The target is an AraC-type arabinose-binding/dimerisation domain-containing protein, possibly a single domain of it: MLCDVQALTGESPDSSAVLWKLAESGRQLDANLIRLPAGEHIATHAEPDLDVLVLVVTGDGVMNTPAEPLPLTAGVLLWLPHGSTRSITAGPGGLAYVTVHRRRPGMQIRRRSDPTP

The starting antibody Fv, numbered sequentially along each chain, is: VH: QVQLQQSGPRLVRPSQTLSLTCAISGDSISNEFVAWSWIRQSPSRGLEWLGRTLNLESGNNDYAVSVKSRITVNPDTSRNQFTLQLNSVTPEDTALYYCARIPIVLRANSPTNRDYWGQGTLVTVSS VL: QSALTQPASVSGSPGQSITISCTGTSSDIGRFDDVNWYQQHPDKAPKVLLYEVSYRASGVSSRFSGSKSGNTASLTISGLQAEDQADYHCSSFTSSASFVFGGGTKLTVL

All structures and binding effects described here come from computational prediction rather than measurement.

The first design carries light F32Y, in CDR-L1, where Phe32 rests against target Thr85. With this substitution, contact with the target is expected to weaken, and the starting Fv remains the parent sequence. The variant cannot be placed reliably, so its contacts do not explain the cost of the added hydroxyl.

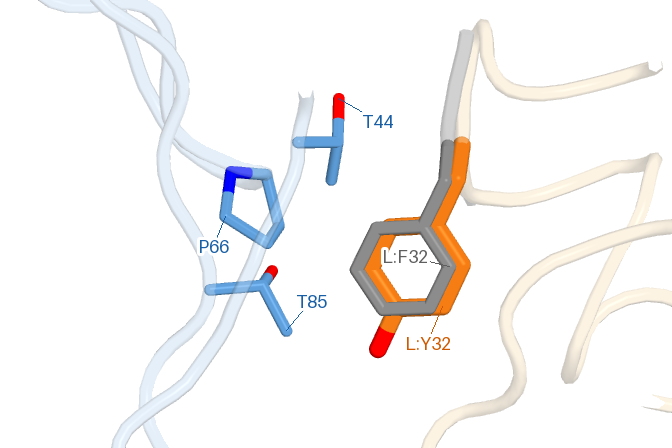
Light F32Y is shown with the old side chain in gray, the new one in orange, and target Thr44, Pro66 and Thr85 in blue. In every panel, a dashed line is a polar contact in that particular model; the text counts only contacts that most of the models share.

Heavy N55D alters a CDR-H2 asparagine that hydrogen-bonds to target Glu47. Predicted recognition is poorer in this variant, and no dependable binding mode emerges. Aspartate lacks the amide donor and probably repels the glutamate.

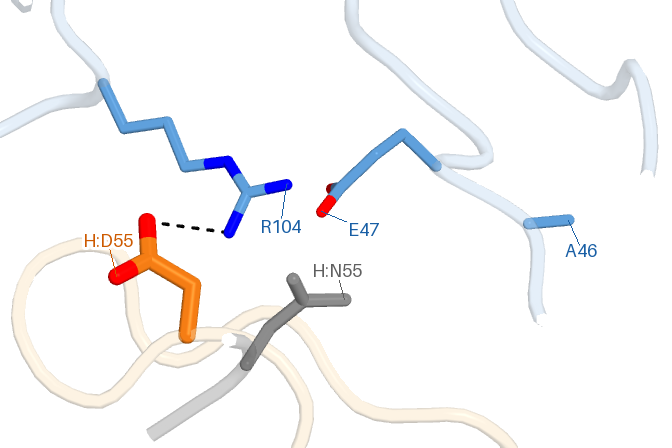
Heavy N55D is shown with target Ala46, Glu47 and Arg104.

Light F32E replaces the ring lying on target Thr85 with an acidic side chain. Computed binding strength is lower than for the parent sequence. The modelled complex is uncertain, but a flexible, charged group is plausibly a poor substitute for aromatic packing.

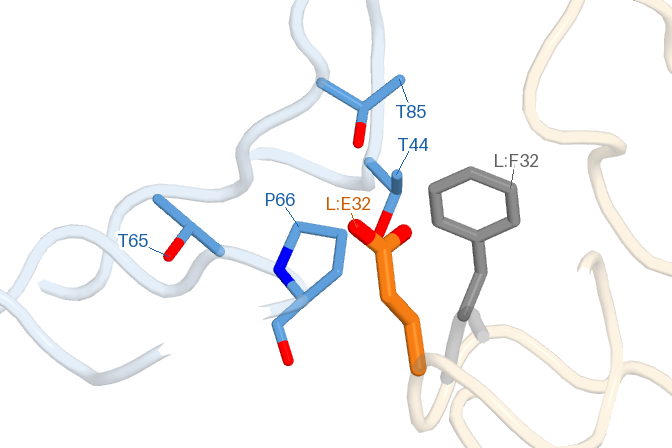
Light F32E is superposed on the parent pose beside target Thr44, Pro66 and Thr85.

Heavy E57A truncates a CDR-H2 glutamate that forms a salt bridge with target Arg86, packs against and hydrogen-bonds to His45, and bonds through its backbone to Asn32 and His101. The predicted binding outlook is negative. No reliable pose is found, possibly because alanine cannot pair with target Arg86.

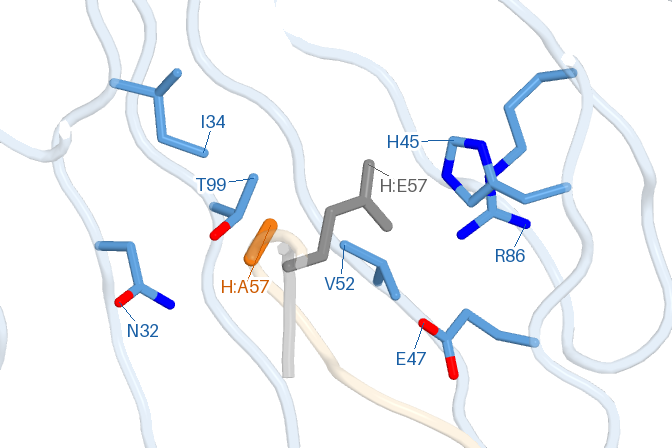
Heavy E57A is shown with target Asn32, His45 and Arg86.

Heavy I104G removes the side chain of a CDR-H3 residue whose main chain hydrogen-bonds to that of target Ala43. The interaction is predicted to weaken, and the placement of the Fv becomes uncertain. Glycine can make the same bond, so the cost may lie in a more flexible loop.

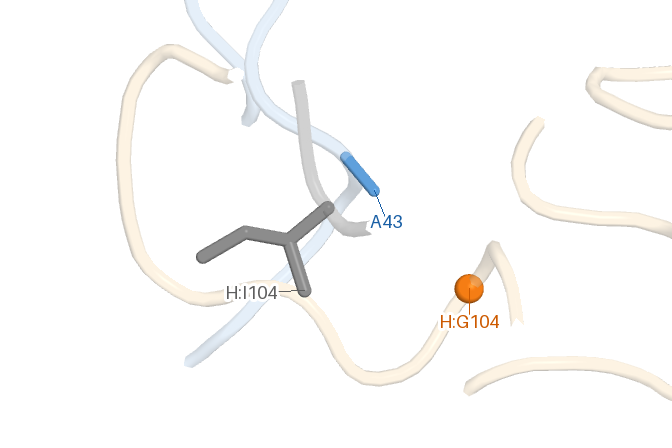
Heavy I104G is superposed on the parent pose beside target Ala43.

Heavy N60R lengthens a CDR-H2 residue that only grazes target Leu50 and Arg104. Modelled recognition is far better, and this design becomes the parent sequence. Heavy Arg60 forms a salt bridge with target Glu47 and a hydrogen bond to the Ala46 backbone, while heavy Ser58 gains a bond to target Arg104. The reach and charge of arginine appear to outweigh the lost packing of heavy Glu57 on target His45 and heavy Leu106 on target His41.

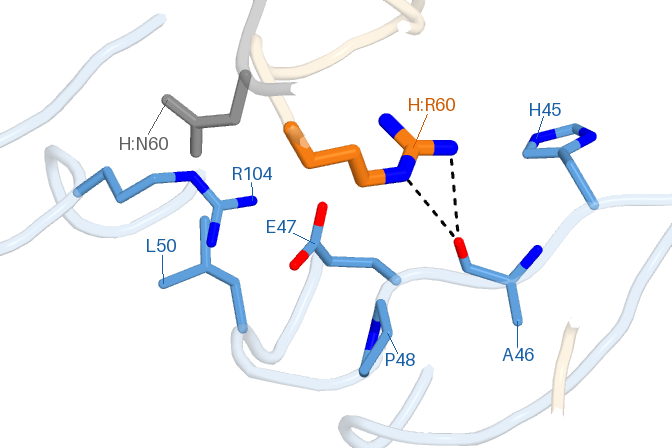
Heavy N60R is shown with target Ala46, Glu47, Leu50 and Arg104.

Heavy L106I changes a CDR-H3 residue paired, backbone to backbone, with target His41. Predicted binding strength is about level with the parent sequence, which is retained. Isoleucine keeps the bond and adds packing on the histidine, while heavy Ser58 loses its bond to target Arg104. A main-chain contact presumably tolerates either isomer.

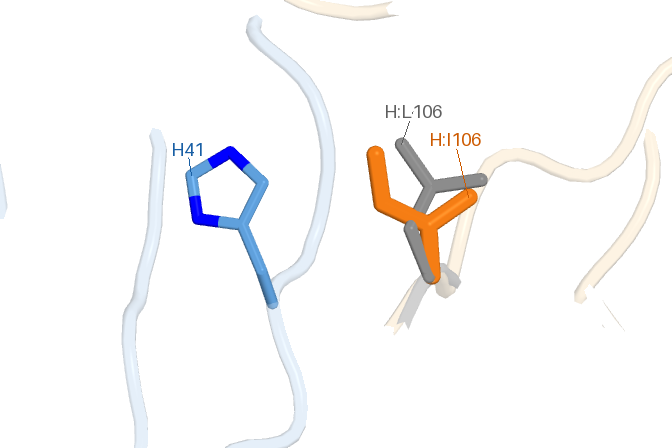
Heavy L106I is shown with target His41.

Light F32Y is next applied in the heavy Arg60 background, where light Phe32 contacts target Thr44 and Thr85. The computed outlook is positive, and the substitution is carried forward. Tyrosine keeps both contacts and adds target Pro66, a typical partner for an aromatic ring. Since the same substitution is unfavorable in the starting Fv, its benefit may require the anchoring supplied by heavy Arg60.

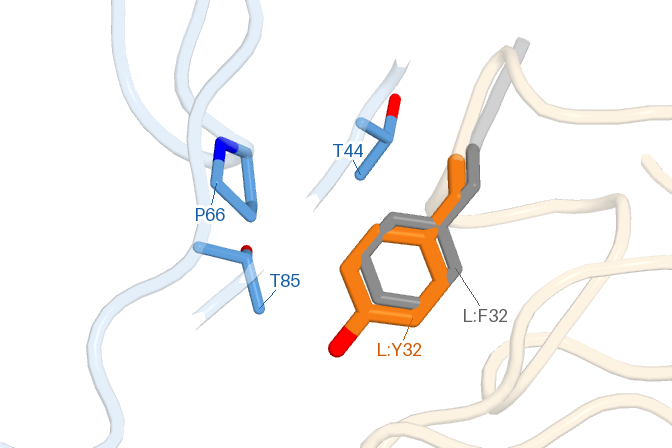
Light F32Y is shown with target Thr44, Pro66 and Thr85.

Heavy S58Y is combined with light A97L, in CDR-L3. The serine hydrogen-bonds to target Glu47 and Arg104 and lies against His101, and the alanine only brushes target Ala46 and Pro48. Binding is expected to weaken greatly. Tyrosine keeps the histidine contact but neither hydrogen bond, and leucine settles against both of its neighbors. Target His45 also loses its bond to heavy Glu57 and its packing with light Phe93. Added bulk may disturb the polar network, although neither substitution is tested alone.

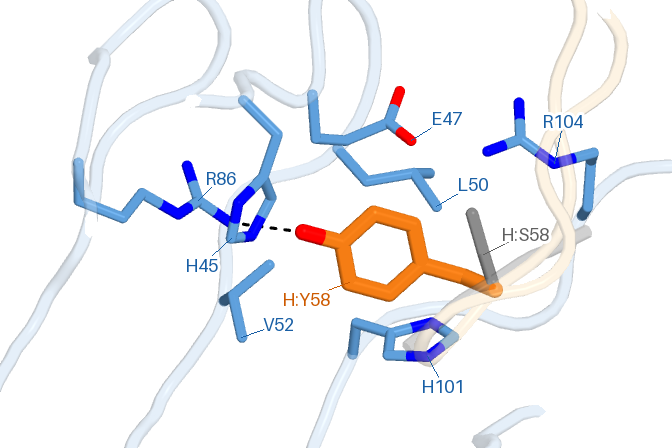
Heavy S58Y is shown with target His45, Glu47, His101 and Arg104.

Light F93V shrinks a CDR-L3 side chain that covers target Thr44, His45 and Thr85. Predicted recognition is far poorer. Valine reaches only Thr44, suggesting that this patch needs a broad ring. Heavy Glu32 also loses a salt bridge to target Lys21, and heavy Glu57 trades its bond to target His45 for packing on Thr99.

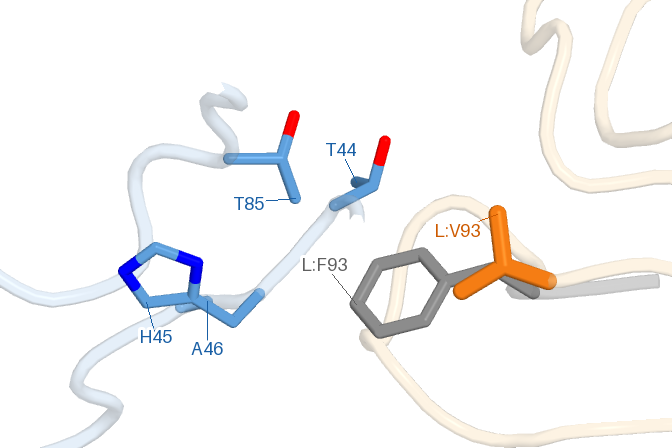
Light F93V is shown with target Thr44, His45 and Thr85.

Heavy G59R adds a side chain to a CDR-H2 glycine whose backbone hydrogen-bonds to target Arg104. Modelled affinity is lower than for the parent sequence. That bond persists and heavy Glu57 gains a backbone bond to target His101, so the contacts do not explain the decline.

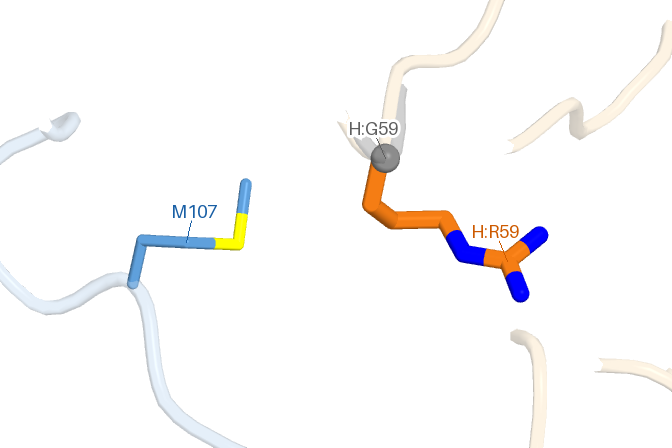
Heavy G59R is shown with target Met107.

Heavy E32W and E57S are made together. Glu32, in CDR-H1, lies on target Val18 and pairs with Lys21, while heavy Glu57 pairs with target Arg86 and hydrogen-bonds to His45 and Asn32. The predicted outlook is strongly negative, with no trustworthy model of the complex. Removing both salt bridges is a likely cause, but the share of each substitution is unresolved.

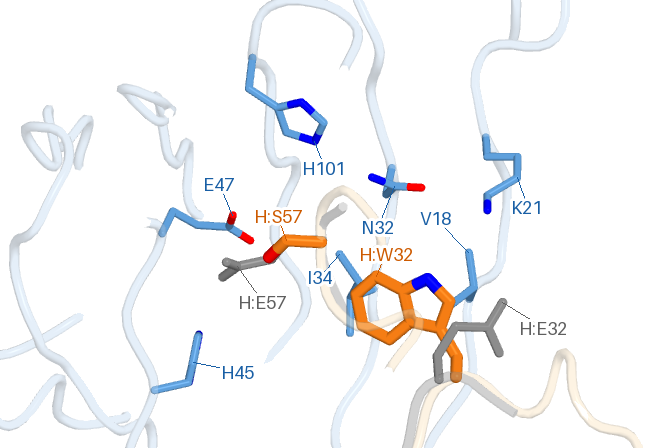
Heavy E32W and E57S are shown with target Val18, Lys21, Asn32 and His45.

Heavy R60E is paired with light E52S. The arginine engages target Glu47 and the Ala46 backbone, close to the like charge of Arg104. The glutamate, in CDR-L2, hydrogen-bonds to target His41 and Thr44 and contacts Ala43. Binding is predicted to weaken sharply, and the Fv has no well-defined position. Charge reversal beside target Glu47 and shortening of the light-chain side chain could both contribute.

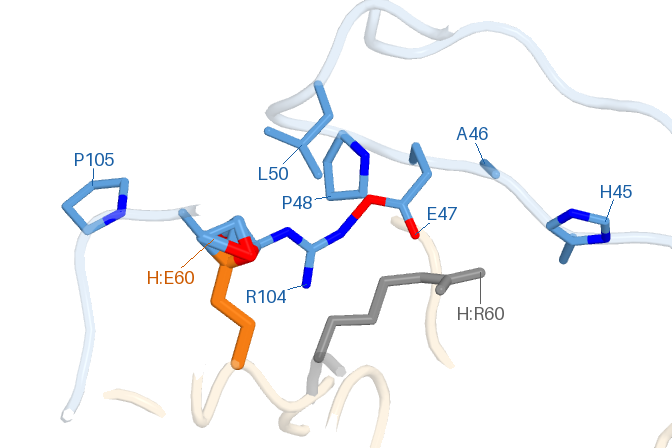
Heavy R60E is shown with target Ala46, Glu47 and Arg104.

Heavy S58N is introduced with light D33N. The serine bonds to target Glu47 and Arg104 and touches His101, whereas the CDR-L1 aspartate scarcely reaches target Thr44. Computed recognition is better, and both substitutions enter the parent sequence. Heavy Asn58 contacts target Asp30 and hydrogen-bonds to Asn32 and His101, while light Asn33 stays peripheral. Heavy Glu57 exchanges its bonds to target Asn32 and His45 for backbone bonds to His101 and Arg104 and packing on Thr99, and heavy Leu56 leaves target Ile42. The rearranged network may explain the gain, but neither substitution can be credited alone.

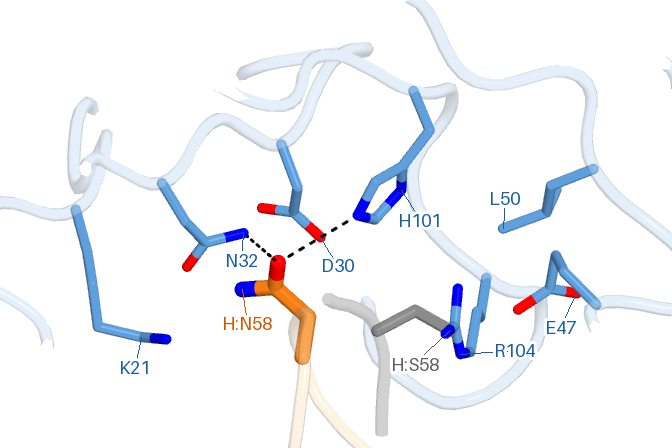
Heavy S58N is shown with target Asp30, Asn32, Glu47, His101 and Arg104.

Heavy L56R and R107L alter a CDR-H2 leucine resting on target His45 and a CDR-H3 arginine that lies along target Gly39 and Glu40, forming a salt bridge with the latter. Predicted binding strength is far below that of the parent sequence, and no credible pose results. The pair puts charge into a packing site and removes an ion pair, either of which might be responsible.

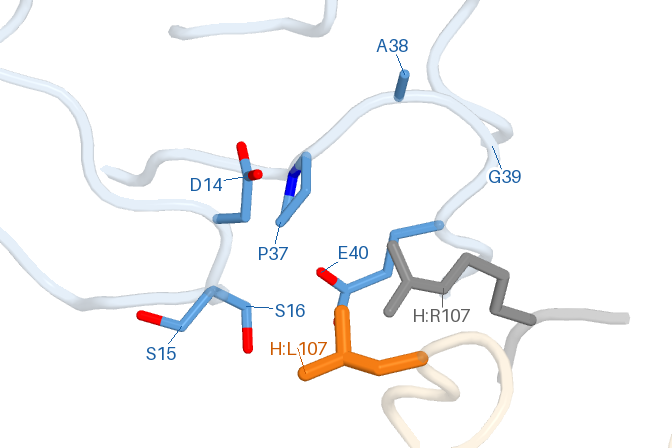
Heavy R107L is shown with target Gly39 and Glu40.

Heavy R52H changes an arginine in CDR-H2 that makes only marginal contact with target His45. The modelled outlook is strongly negative. The Fv adopts a different pose, with the new histidine just reaching target Met107. The arginine may support the surrounding loops, since its direct contact does not account for the effect.

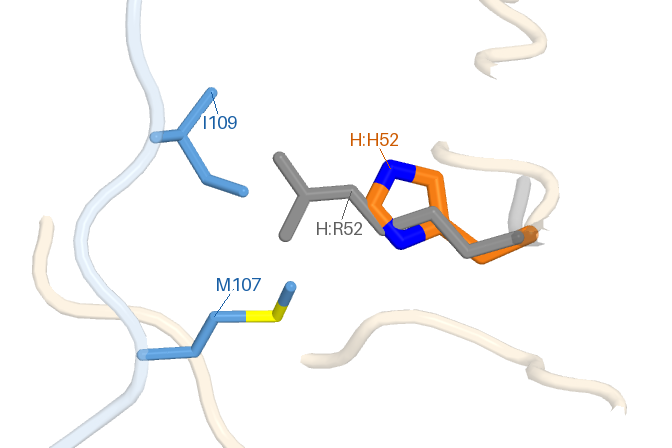
Heavy R52H is shown beside target Met107 and Ile109, with the parent Fv superposed on the new pose.

Heavy L54D replaces a CDR-H2 leucine that also lies at the fringe of target His45. Recognition is predicted to be far poorer, and the complex cannot be modelled with confidence. So slight a contact explains little, though a carboxylate might unsettle the loop's own packing.

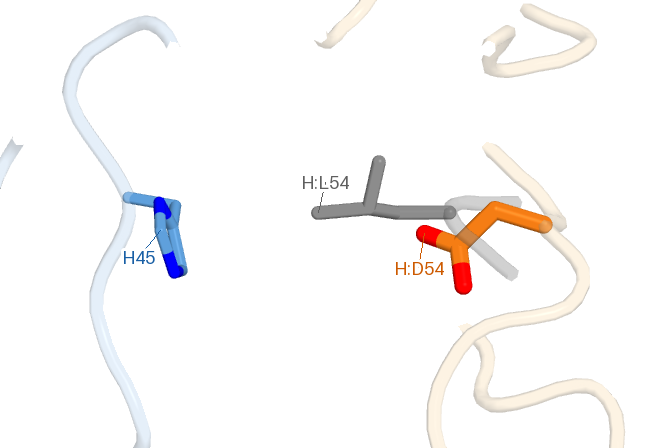
Heavy L54D is superposed on the parent pose beside target His45.

The best design overall carries heavy S58N and N60R with light F32Y and D33N. It is predicted to bind far better than the starting Fv, through a confidently modelled interface. Its sequence is: VH: QVQLQQSGPRLVRPSQTLSLTCAISGDSISNEFVAWSWIRQSPSRGLEWLGRTLNLENGRNDYAVSVKSRITVNPDTSRNQFTLQLNSVTPEDTALYYCARIPIVLRANSPTNRDYWGQGTLVTVSS VL: QSALTQPASVSGSPGQSITISCTGTSSDIGRYNDVNWYQQHPDKAPKVLLYEVSYRASGVSSRFSGSKSGNTASLTISGLQAEDQADYHCSSFTSSASFVFGGGTKLTVL

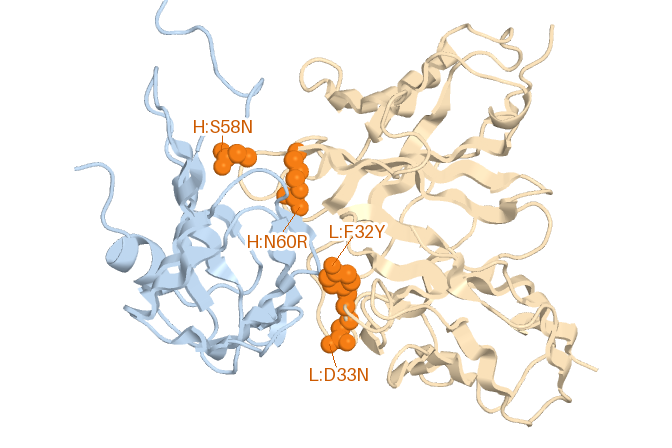
The final complex is shown with the target in pale blue, the Fv in pale orange, and side chains that differ from the start as orange spheres.

The predictions favor a binder that matches this target's scattered charges. Heavy Arg60, facing target Glu47, gives the largest predicted gain. The other ion pairs join heavy Glu57, Glu32 and Arg107 to target Arg86, Lys21 and Glu40, respectively, although of these three only Glu57 is varied alone. Within CDR-H2, the preferred designs keep glycine at heavy 59 and a small hydrogen-bonding residue at heavy 58.

Around target Thr44, His45, Pro66 and Thr85, the models favor aromatic rings: phenylalanine at light 93 and, once heavy Arg60 is present, tyrosine at light 32. Light Glu52 supplies hydrogen bonds to target His41 and Thr44. Heavy 104 and 106 pair with the target backbone at Ala43 and His41, with isoleucine preferred to glycine at the former and either leucine or isoleucine accepted at the latter.

The predictions disfavor acidic residues near target Glu47 or at light 32, smaller side chains at heavy 57 or light 93, and possibly added bulk at heavy 58 and 59. They also favor keeping heavy Arg52 and Leu54, where the tested replacements are very costly even though these residues hardly meet the target.